Researcher: The target is a STAS/SEC14 domain-containing protein from Adhaeribacter: MSYKLNLTLVYSSEFIKIEADREQDYLLATWLQQPTSATFREQLQWVTDYALANHINKALFDIRERAYLEVVDQNWLMREIMPLFKENNLRFAYLISKTTLAAMDIFRIQAAVEANMPGKNQMELNTFLNKDEAINWLMQTR

The starting binder is a nanobody: QVQLQESGGGLVQAGGSLRLSCAASGSNVGVSRMGWYRQAPGKQREFVAISGYTWTKYAGSVKGRFTISRDNAKNTVYLQMNSLEPEDTAVYYCNVRNFNDQYWGQGTQVTVSA

Co-folded model of the target and the binder:
């Protein structure tokens, strides 16, 4: 059974497209090409500000066109961004291609999320090759 | 559309303090960044301070004297202005942003007498 979303365009640039379904507290971030580190951090900070301000608790990151993150950017993400969502019970998914090196940075991020599972705030992360499967998982109860 | 209600301006002697506030309403979409700009007579509007959801930045001329904060549940931003100097005299404008969308308040006058 496919979940139907009513997406509204929030933002678009040559690097990223942001869409949301505010009734479902859902965000879709689609990377359109490989960013520089500066662009990655700037754009992700905007997504973070938006998600926190609008109480987004389900997110799909389509990274099929973002081939990799530098190690320093992976460290920044885990140190500065991910902790901001501990109290939101954020569930998020990566949509990847089979050939992307992004799978290595996703593994590090998934391990960091799993290490923070004890306690009352639960951030969940999964990785998918199929968009409909990602959406179905994101929309599951609990 | 977003509506902005500013308050807290006025006349104060040098060395004094004021607290500005700006409440955003009229949309069920939360605002991503909130901040303050000011414009003195005959000068261009200049940046004062901005708050993202969990971070802040300040203009160099106010750093250490002004503090920006926000109440995210009320979509309200505050500017605590301490150690005011005559050079801080200006109309202060609230600015709220959601990516490319931005909105401006009507401005509130702050006057610092010697």
């Amino acid at each position: 059974m496919s979940y139907k979303l009513n997406l509204t365009l929030v933002y678009s640039s040559e690097f990223i497209k942001i869409e949301a379904d505010r009734e479902q507290d859902y965000l879709l971030a689609t990377w359109l090409q490989q960013p520089t580190s500066a662009t990655f951090r700037e754009q992700l900070q905007w997504v973070t500000d938006y998600a926190l301000a609008n109480h987004i608790n389900k997110a799909l990151f389509d990274i099929r066109e973002r081939a990799y993150l530098e190690v320093v950017d992976q460290n920044w993400l885990m140190r500065e961004i991910m902790p901001l969502f501990k109290e939101n019970n954020l569930r998020f998914a990566y949509l990847i291609s089979k050939t992307t090196l992004a799978a290595m940075d996703i593994f590090r991020i998934q391990a960091a999320v799993e290490a923070n599972m004890p306690g009352k705030n639960q951030m969940e992360l999964n990785t998918f090759l199929n968009k409909d499967e990602a959406i179905n998982w994101l929309m599951q109860t609990r | 559309q977003v509506q902005l209600q500013e308050s807290g301006g006025g006349l104060v002697q040098a060395g004094g303090s004021l607290r500005l506030s700006c409440a955003a309403s009229g949309s069920n979409v939360g605002v991503s960044r909130m901040g303050w700009y000011r414009q003195a007579p005959g000068k261009q509007r200049e940046f004062v301070a901005i708050s993202g959801y969990t971070w802040t930045k300040y203009a160099g001329s106010v750093k250490g004297r002004f503090t920006i904060s926000r109440d995210n549940a009320k979509n309200t931003v505050y500017l605590q202005m301490n150690s005011l100097e005559p050079e801080d005299t200006a109309v202060y404008y609230c600015n709220v942003r959601n990516f490319n969308d931005q909105y401006w308040g009507q401005g509130t006058q702050v006057t610092v007498s010697a």

What is the site like?

Modeller: It is mostly helical, with the target's Asp49 beside aromatic Trp46 and Tyr50, and a neighbouring strand supplying Val10 and Tyr11. All three nanobody CDR loops reach it; numbering is sequential, not an antibody scheme. Every structure and outcome here is a prediction rather than a measurement.

Researcher: In the binder's CDR1, Asn28 and Gly30 make backbone hydrogen bonds to the target's Arg22 and Asn54, respectively. Does binding survive changing asparagine 28 to leucine and glycine 30 to alanine?

Modeller: No, it is predicted to weaken sharply, and no reliable pose emerges. The loop may need glycine's flexibility, but either change could be responsible.

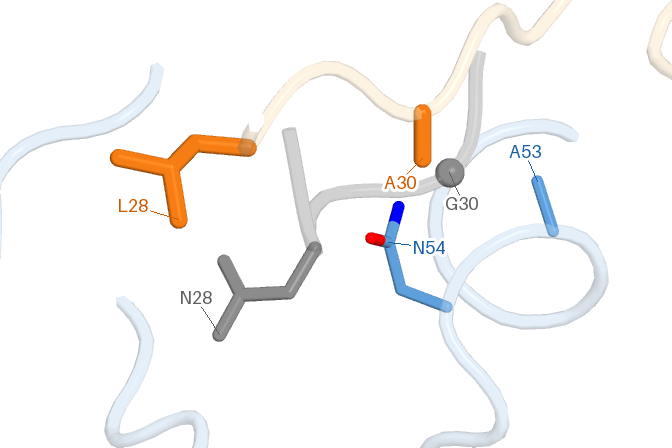
Changes at binder positions 28 and 30 near target Ala53 and Asn54, with old side chains gray, new ones orange and target residues blue. Only one of the repeated predictions is pictured each time, with dashes for its possible hydrogen bonds; the description keeps to bonds found in a majority of the models.

Researcher: Binder Arg97, in CDR3, rests against target Trp46. Is arginine 97 to methionine, with glycine 30 to leucine, worth pursuing?

Modeller: No, modelled binding is far worse, with no dependable placement. Leucine may crowd the backbone contact with target Asn54, though methionine's share is unknown.

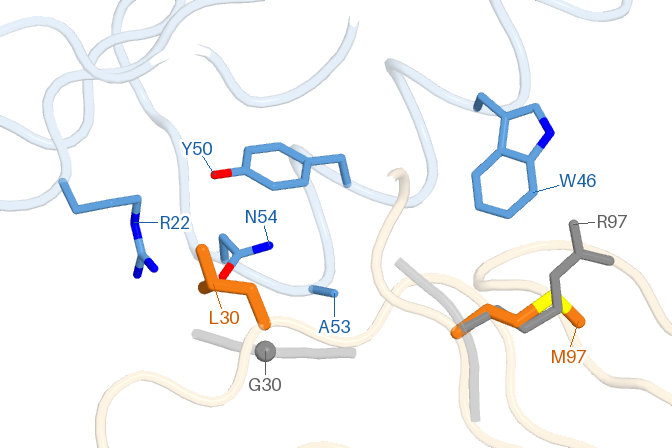
Binder Leu30 and Met97, overlaid on the earlier pose, near target Trp46 and Asn54.

Researcher: Is glycine 30 to histidine alone deleterious, given that backbone contact?

Modeller: Yes, severely so in the prediction, and the pose becomes uncertain. This isolates position 30, which probably needs either very little bulk or a backbone shape that glycine adopts easily.

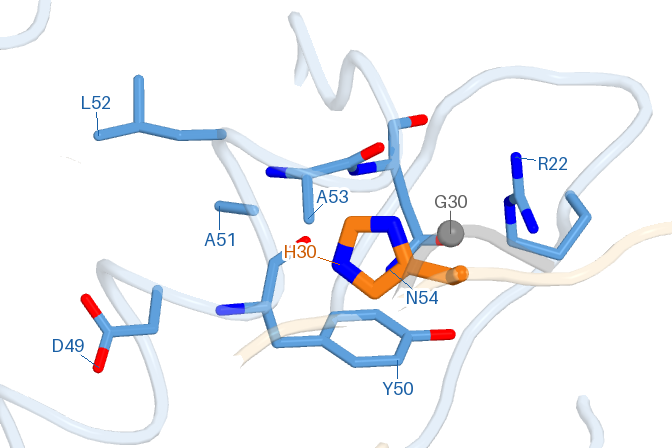
Binder His30, overlaid on the earlier pose, near target Arg22, Ala53 and Asn54.

Researcher: Binder Ser32, in CDR1, lies against target Trp46 and Asp49. Serine 32 to alanine, with arginine 97 to glutamine beside Trp46: good idea or bad?

Modeller: Good idea: predicted affinity rises, and this becomes the current lead. Ala32 keeps both contacts and adds target Tyr50, while Gln97 still meets Trp46. A small nonpolar group and a neutral side chain may suit this aromatic surface, but the credit is shared.

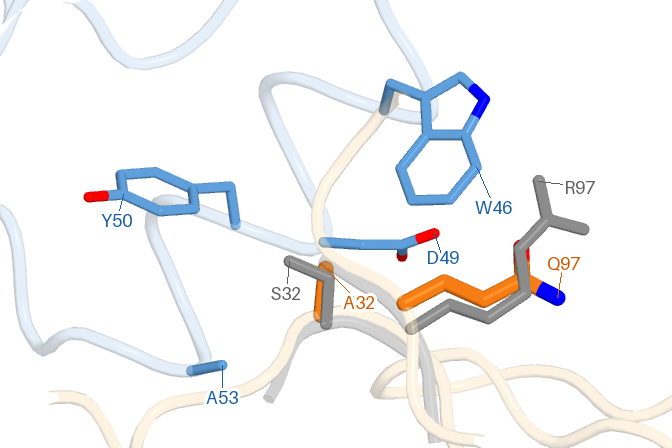
Binder Ala32 and Gln97 near target Trp46, Asp49 and Tyr50.

Researcher: Binder Arg33, in CDR1, leans on target Trp46 and forms a salt bridge with Asp49. Binder Tyr53, in CDR2, makes a backbone hydrogen bond to Asp49 and covers target Leu52 and Ala53. Is binding diminished by arginine 33 to asparagine plus tyrosine 53 to isoleucine?

Modeller: Yes, computed binding is greatly diminished, without a trustworthy pose. Losing the positive charge, the aromatic ring or both could explain it.

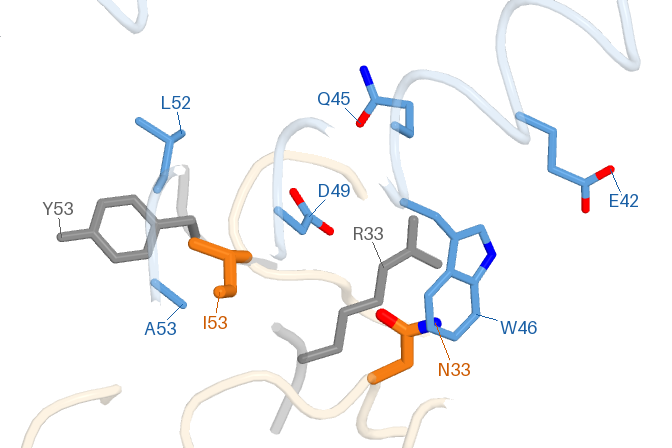
Binder Asn33 and Ile53 near target Trp46, Asp49, Leu52 and Ala53.

Researcher: Binder Gly52, in CDR2, only grazes target Asp49. Predict the consequence of glycine 52 to serine.

Modeller: Probably stronger engagement, making this the current lead. Ser52 also just brushes Asp49, but binder Tyr53 now packs against it. Meanwhile binder Trp55 loses its hydrogen bond to Asp49, and Ala32 and Asn98 leave target Tyr50. These contacts don't explain the gain; serine may steady the loop.

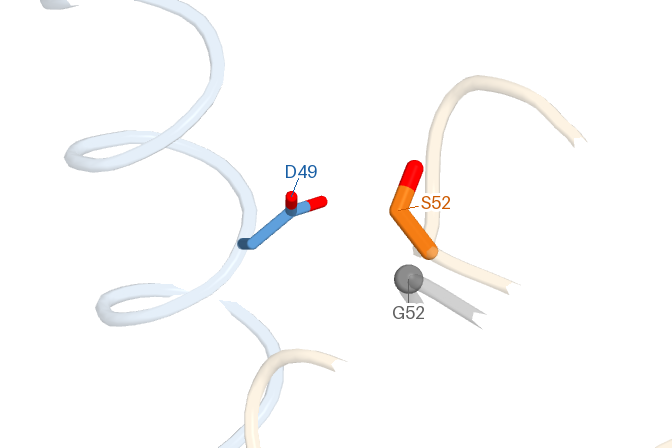
Glycine 52 to serine in the binder, beside target Asp49.

Researcher: Binder Asn100, in CDR3, touches target Tyr11. Does binding survive asparagine 100 to serine, with serine 52 back to glycine beside Asp49?

Modeller: No, it is expected to weaken. Ser100 still touches Tyr11. Binder Tyr53 loses its packing and backbone bond with Asp49, although Ala32, Thr54 and Trp55 gain contacts. Undoing the previous change plausibly contributes, so Ser100's own effect is unclear.

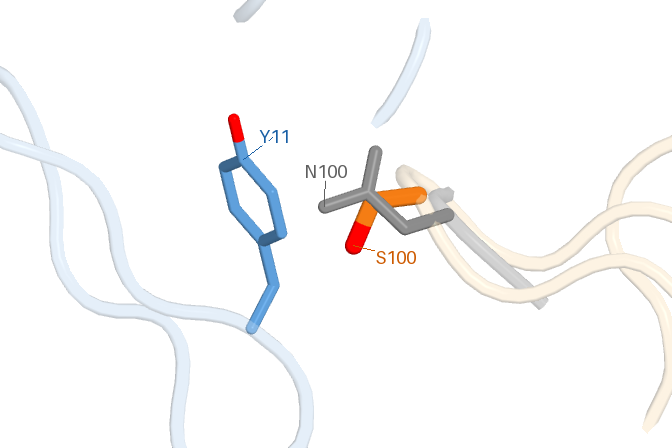
Asparagine 100 to serine in the binder, beside target Tyr11.

Researcher: Binder Ala32 and Arg33 both contact target Trp46 and Asp49. Is alanine 32 to glycine, with arginine 33 to proline, worth pursuing?

Modeller: No, predicted binding is much worse. Neither new residue holds a steady contact, and binder Asn28 loses its bond to target Arg22. New hydrogen bonds from binder Thr54 and Trp55 apparently cannot replace the lost packing and salt bridge.

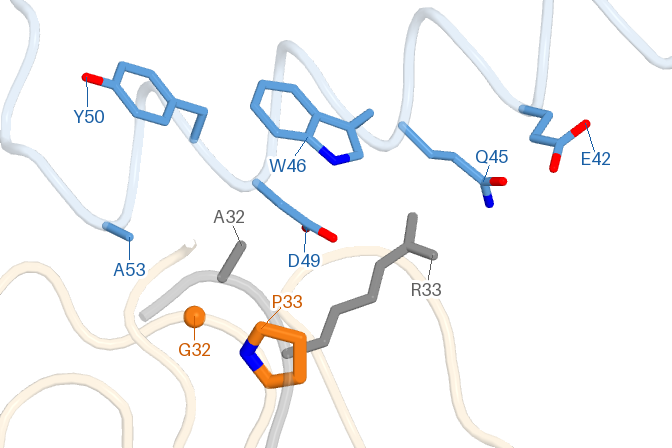
Binder Gly32 and Pro33 near target Trp46, Asp49 and Tyr50.

Researcher: Binder Ser52 sits just within reach of target Asp49. Is serine 52 to tyrosine deleterious?

Modeller: Yes, strongly deleterious in the model, which finds no convincing pose. A position that accepts glycine and favors serine probably lacks room for a ring.

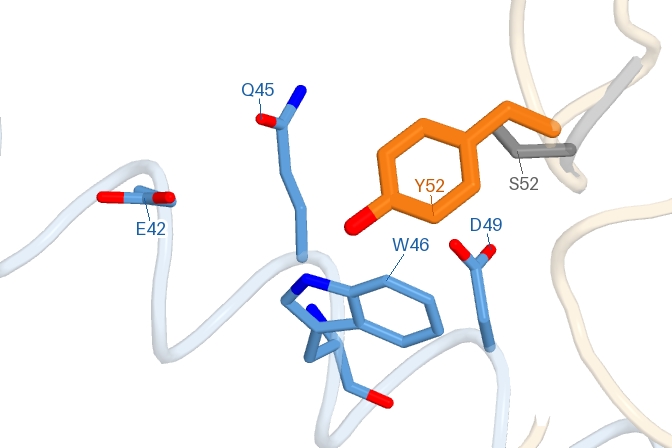
Binder Tyr52, overlaid on the earlier pose, near target Gln45, Trp46 and Asp49.

Researcher: Binder Phe99, in CDR3, nestles among target Val10, Tyr11, Ile18, Trp46 and Tyr50. Phenylalanine 99 to methionine: good idea or bad?

Modeller: Bad idea: predicted binding drops. Met99 misses Ile18 while keeping the others, and binder Asn100 gains a hydrogen bond to Val10's backbone. A flat, rigid ring probably fills this hydrophobic pocket better than a flexible chain.

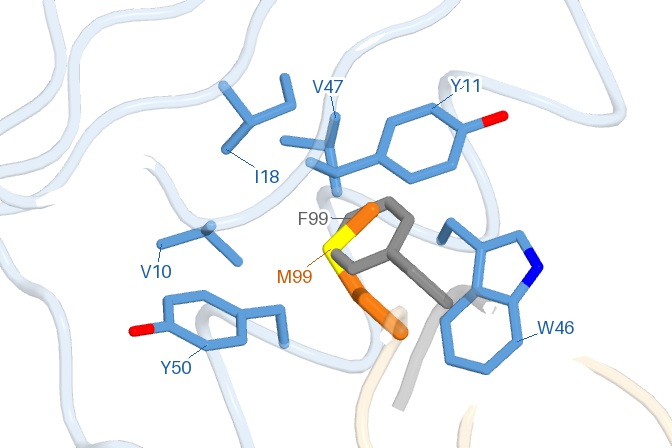
Phenylalanine 99 to methionine in the binder, among target Val10, Tyr11, Ile18, Trp46 and Tyr50.

Researcher: In the binder's CDR1, Val29 skims target Arg22 and Asn54, and Val31 skims target Ala53. Is binding diminished by valine 29 to glutamine plus valine 31 to phenylalanine?

Modeller: No, it is predicted to be enhanced, and both changes join the current lead. Their own contacts stay marginal. However, binder Ala32 regains target Tyr50, Ser52 packs against Asp49, and Thr54 hydrogen-bonds to Asp49. The pair may act indirectly, by adjusting how the loops sit.

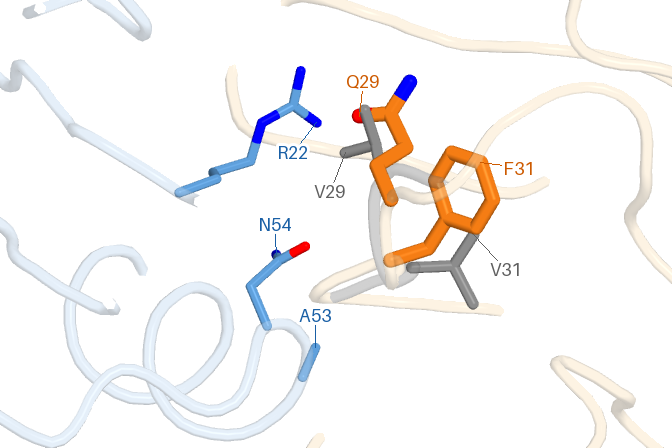
Binder Gln29 and Phe31 near target Arg22, Ala53 and Asn54.

Researcher: Binder Tyr53 lies across target Asp49, Leu52 and Ala53, with its backbone bond to Asp49. Predict the consequence of tyrosine 53 to arginine.

Modeller: Probably far weaker engagement. Arg53 keeps Leu52 and Ala53 and hydrogen-bonds to Leu52's backbone, but loses Asp49 despite their opposite charges. Binder Ala32, Ser52 and Thr54 also lose packing contacts. Tyrosine's shape seems to help seat the surrounding residues.

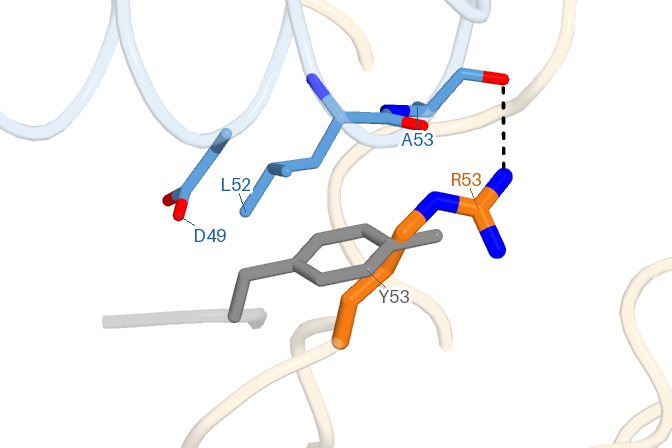
Tyrosine 53 to arginine in the binder, near target Asp49, Leu52 and Ala53.

Researcher: Binder Arg33 and Tyr53 both engage target Asp49. Does binding survive arginine 33 to glycine with tyrosine 53 to tryptophan?

Modeller: No, computed binding weakens drastically, leaving no credible pose. Glycine cannot form the salt bridge and tryptophan may be too large; their effects cannot be separated.

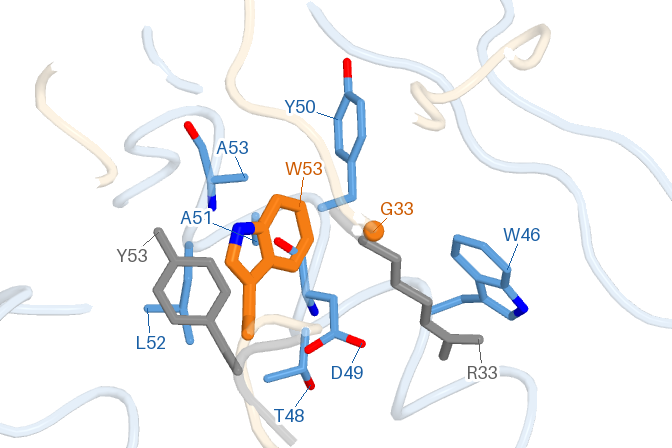
Binder Gly33 and Trp53, overlaid on the earlier pose, near target Trp46, Asp49 and Leu52.

Researcher: Binder Gly30 still bonds to target Asn54, and Gln97 touches target Trp46. Is glycine 30 to histidine, with glutamine 97 to isoleucine, worth pursuing?

Modeller: No, modelled binding is far worse. The pose shifts: His30 meets target Ala53 and His55 instead, Ile97 has no stable contact, and binder Ala32 loses all its partners. Binder Trp55 and Phe99 pick up target Gln45 and Asp49, respectively. Histidine's earlier result makes it a likely contributor.

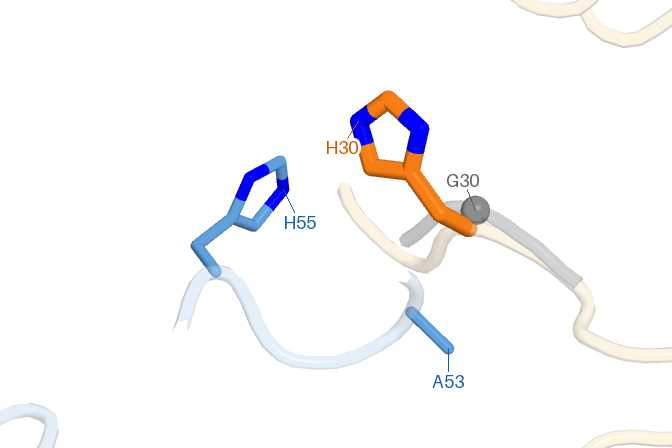
Glycine 30 to histidine near target Ala53 and His55, with the old binder overlaid on the new pose.

Researcher: Binder Asn98, in CDR3, rests on target Tyr50. Is asparagine 98 to threonine deleterious?

Modeller: Yes, the predicted loss is large. Thr98 makes no lasting contact, and binder Ala32 loses target Trp46, Asp49 and Tyr50, although Phe99 gains Asp49. Threonine's branching close to the backbone may distort CDR3 and unseat CDR1.

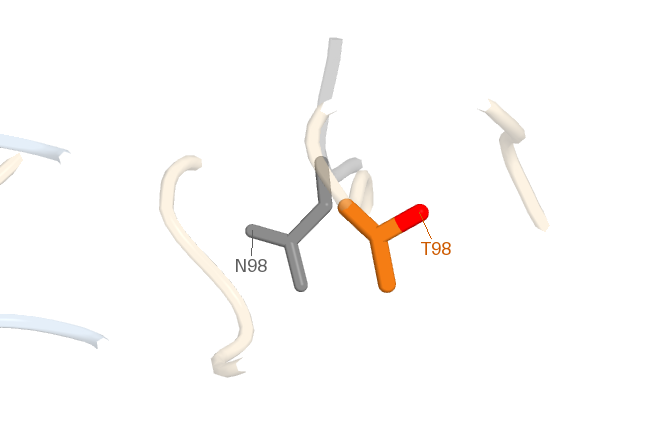
Asparagine 98 to threonine, with the old binder overlaid on the new pose.

Researcher: Which design comes out best?

Modeller: The one carrying Gln29, Phe31, Ala32, Ser52 and Gln97. It is predicted to bind far better than the start, with a confidently modelled interface: QVQLQESGGGLVQAGGSLRLSCAASGSNQGFARMGWYRQAPGKQREFVAISSYTWTKYAGSVKGRFTISRDNAKNTVYLQMNSLEPEDTAVYYCNVQNFNDQYWGQGTQVTVSA

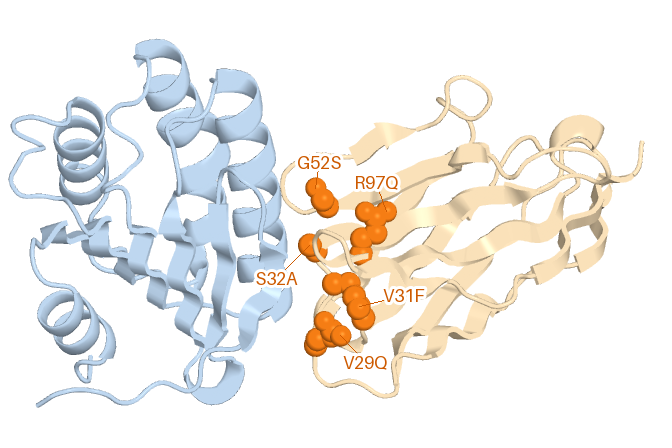
The final complex, with the target pale blue, the binder pale orange and changed side chains as orange spheres.

Researcher: What does this target want from a binder?

Modeller: The predictions favor surrounding target Asp49 with a salt bridge from binder Arg33 and hydrogen bonds from Ser52, Tyr53 and Thr54, with tyrosine also covering target Leu52 and Ala53. They favor an aromatic ring at binder position 99, in the pocket lined by target Val10, Tyr11, Ile18, Trp46, Val47 and Tyr50. Binder Ala32, Gln97 and Asn98 complete the packing around Trp46 and Tyr50, while Gln29 and Phe31 appear to help as a pair from the edge.

They disfavor replacing binder Gly30, or putting a bulky ring at 52, arginine at 53, threonine at 98 or methionine at 99. Every variant lacking Arg33 also fares far worse in the predictions, though it never changes alone.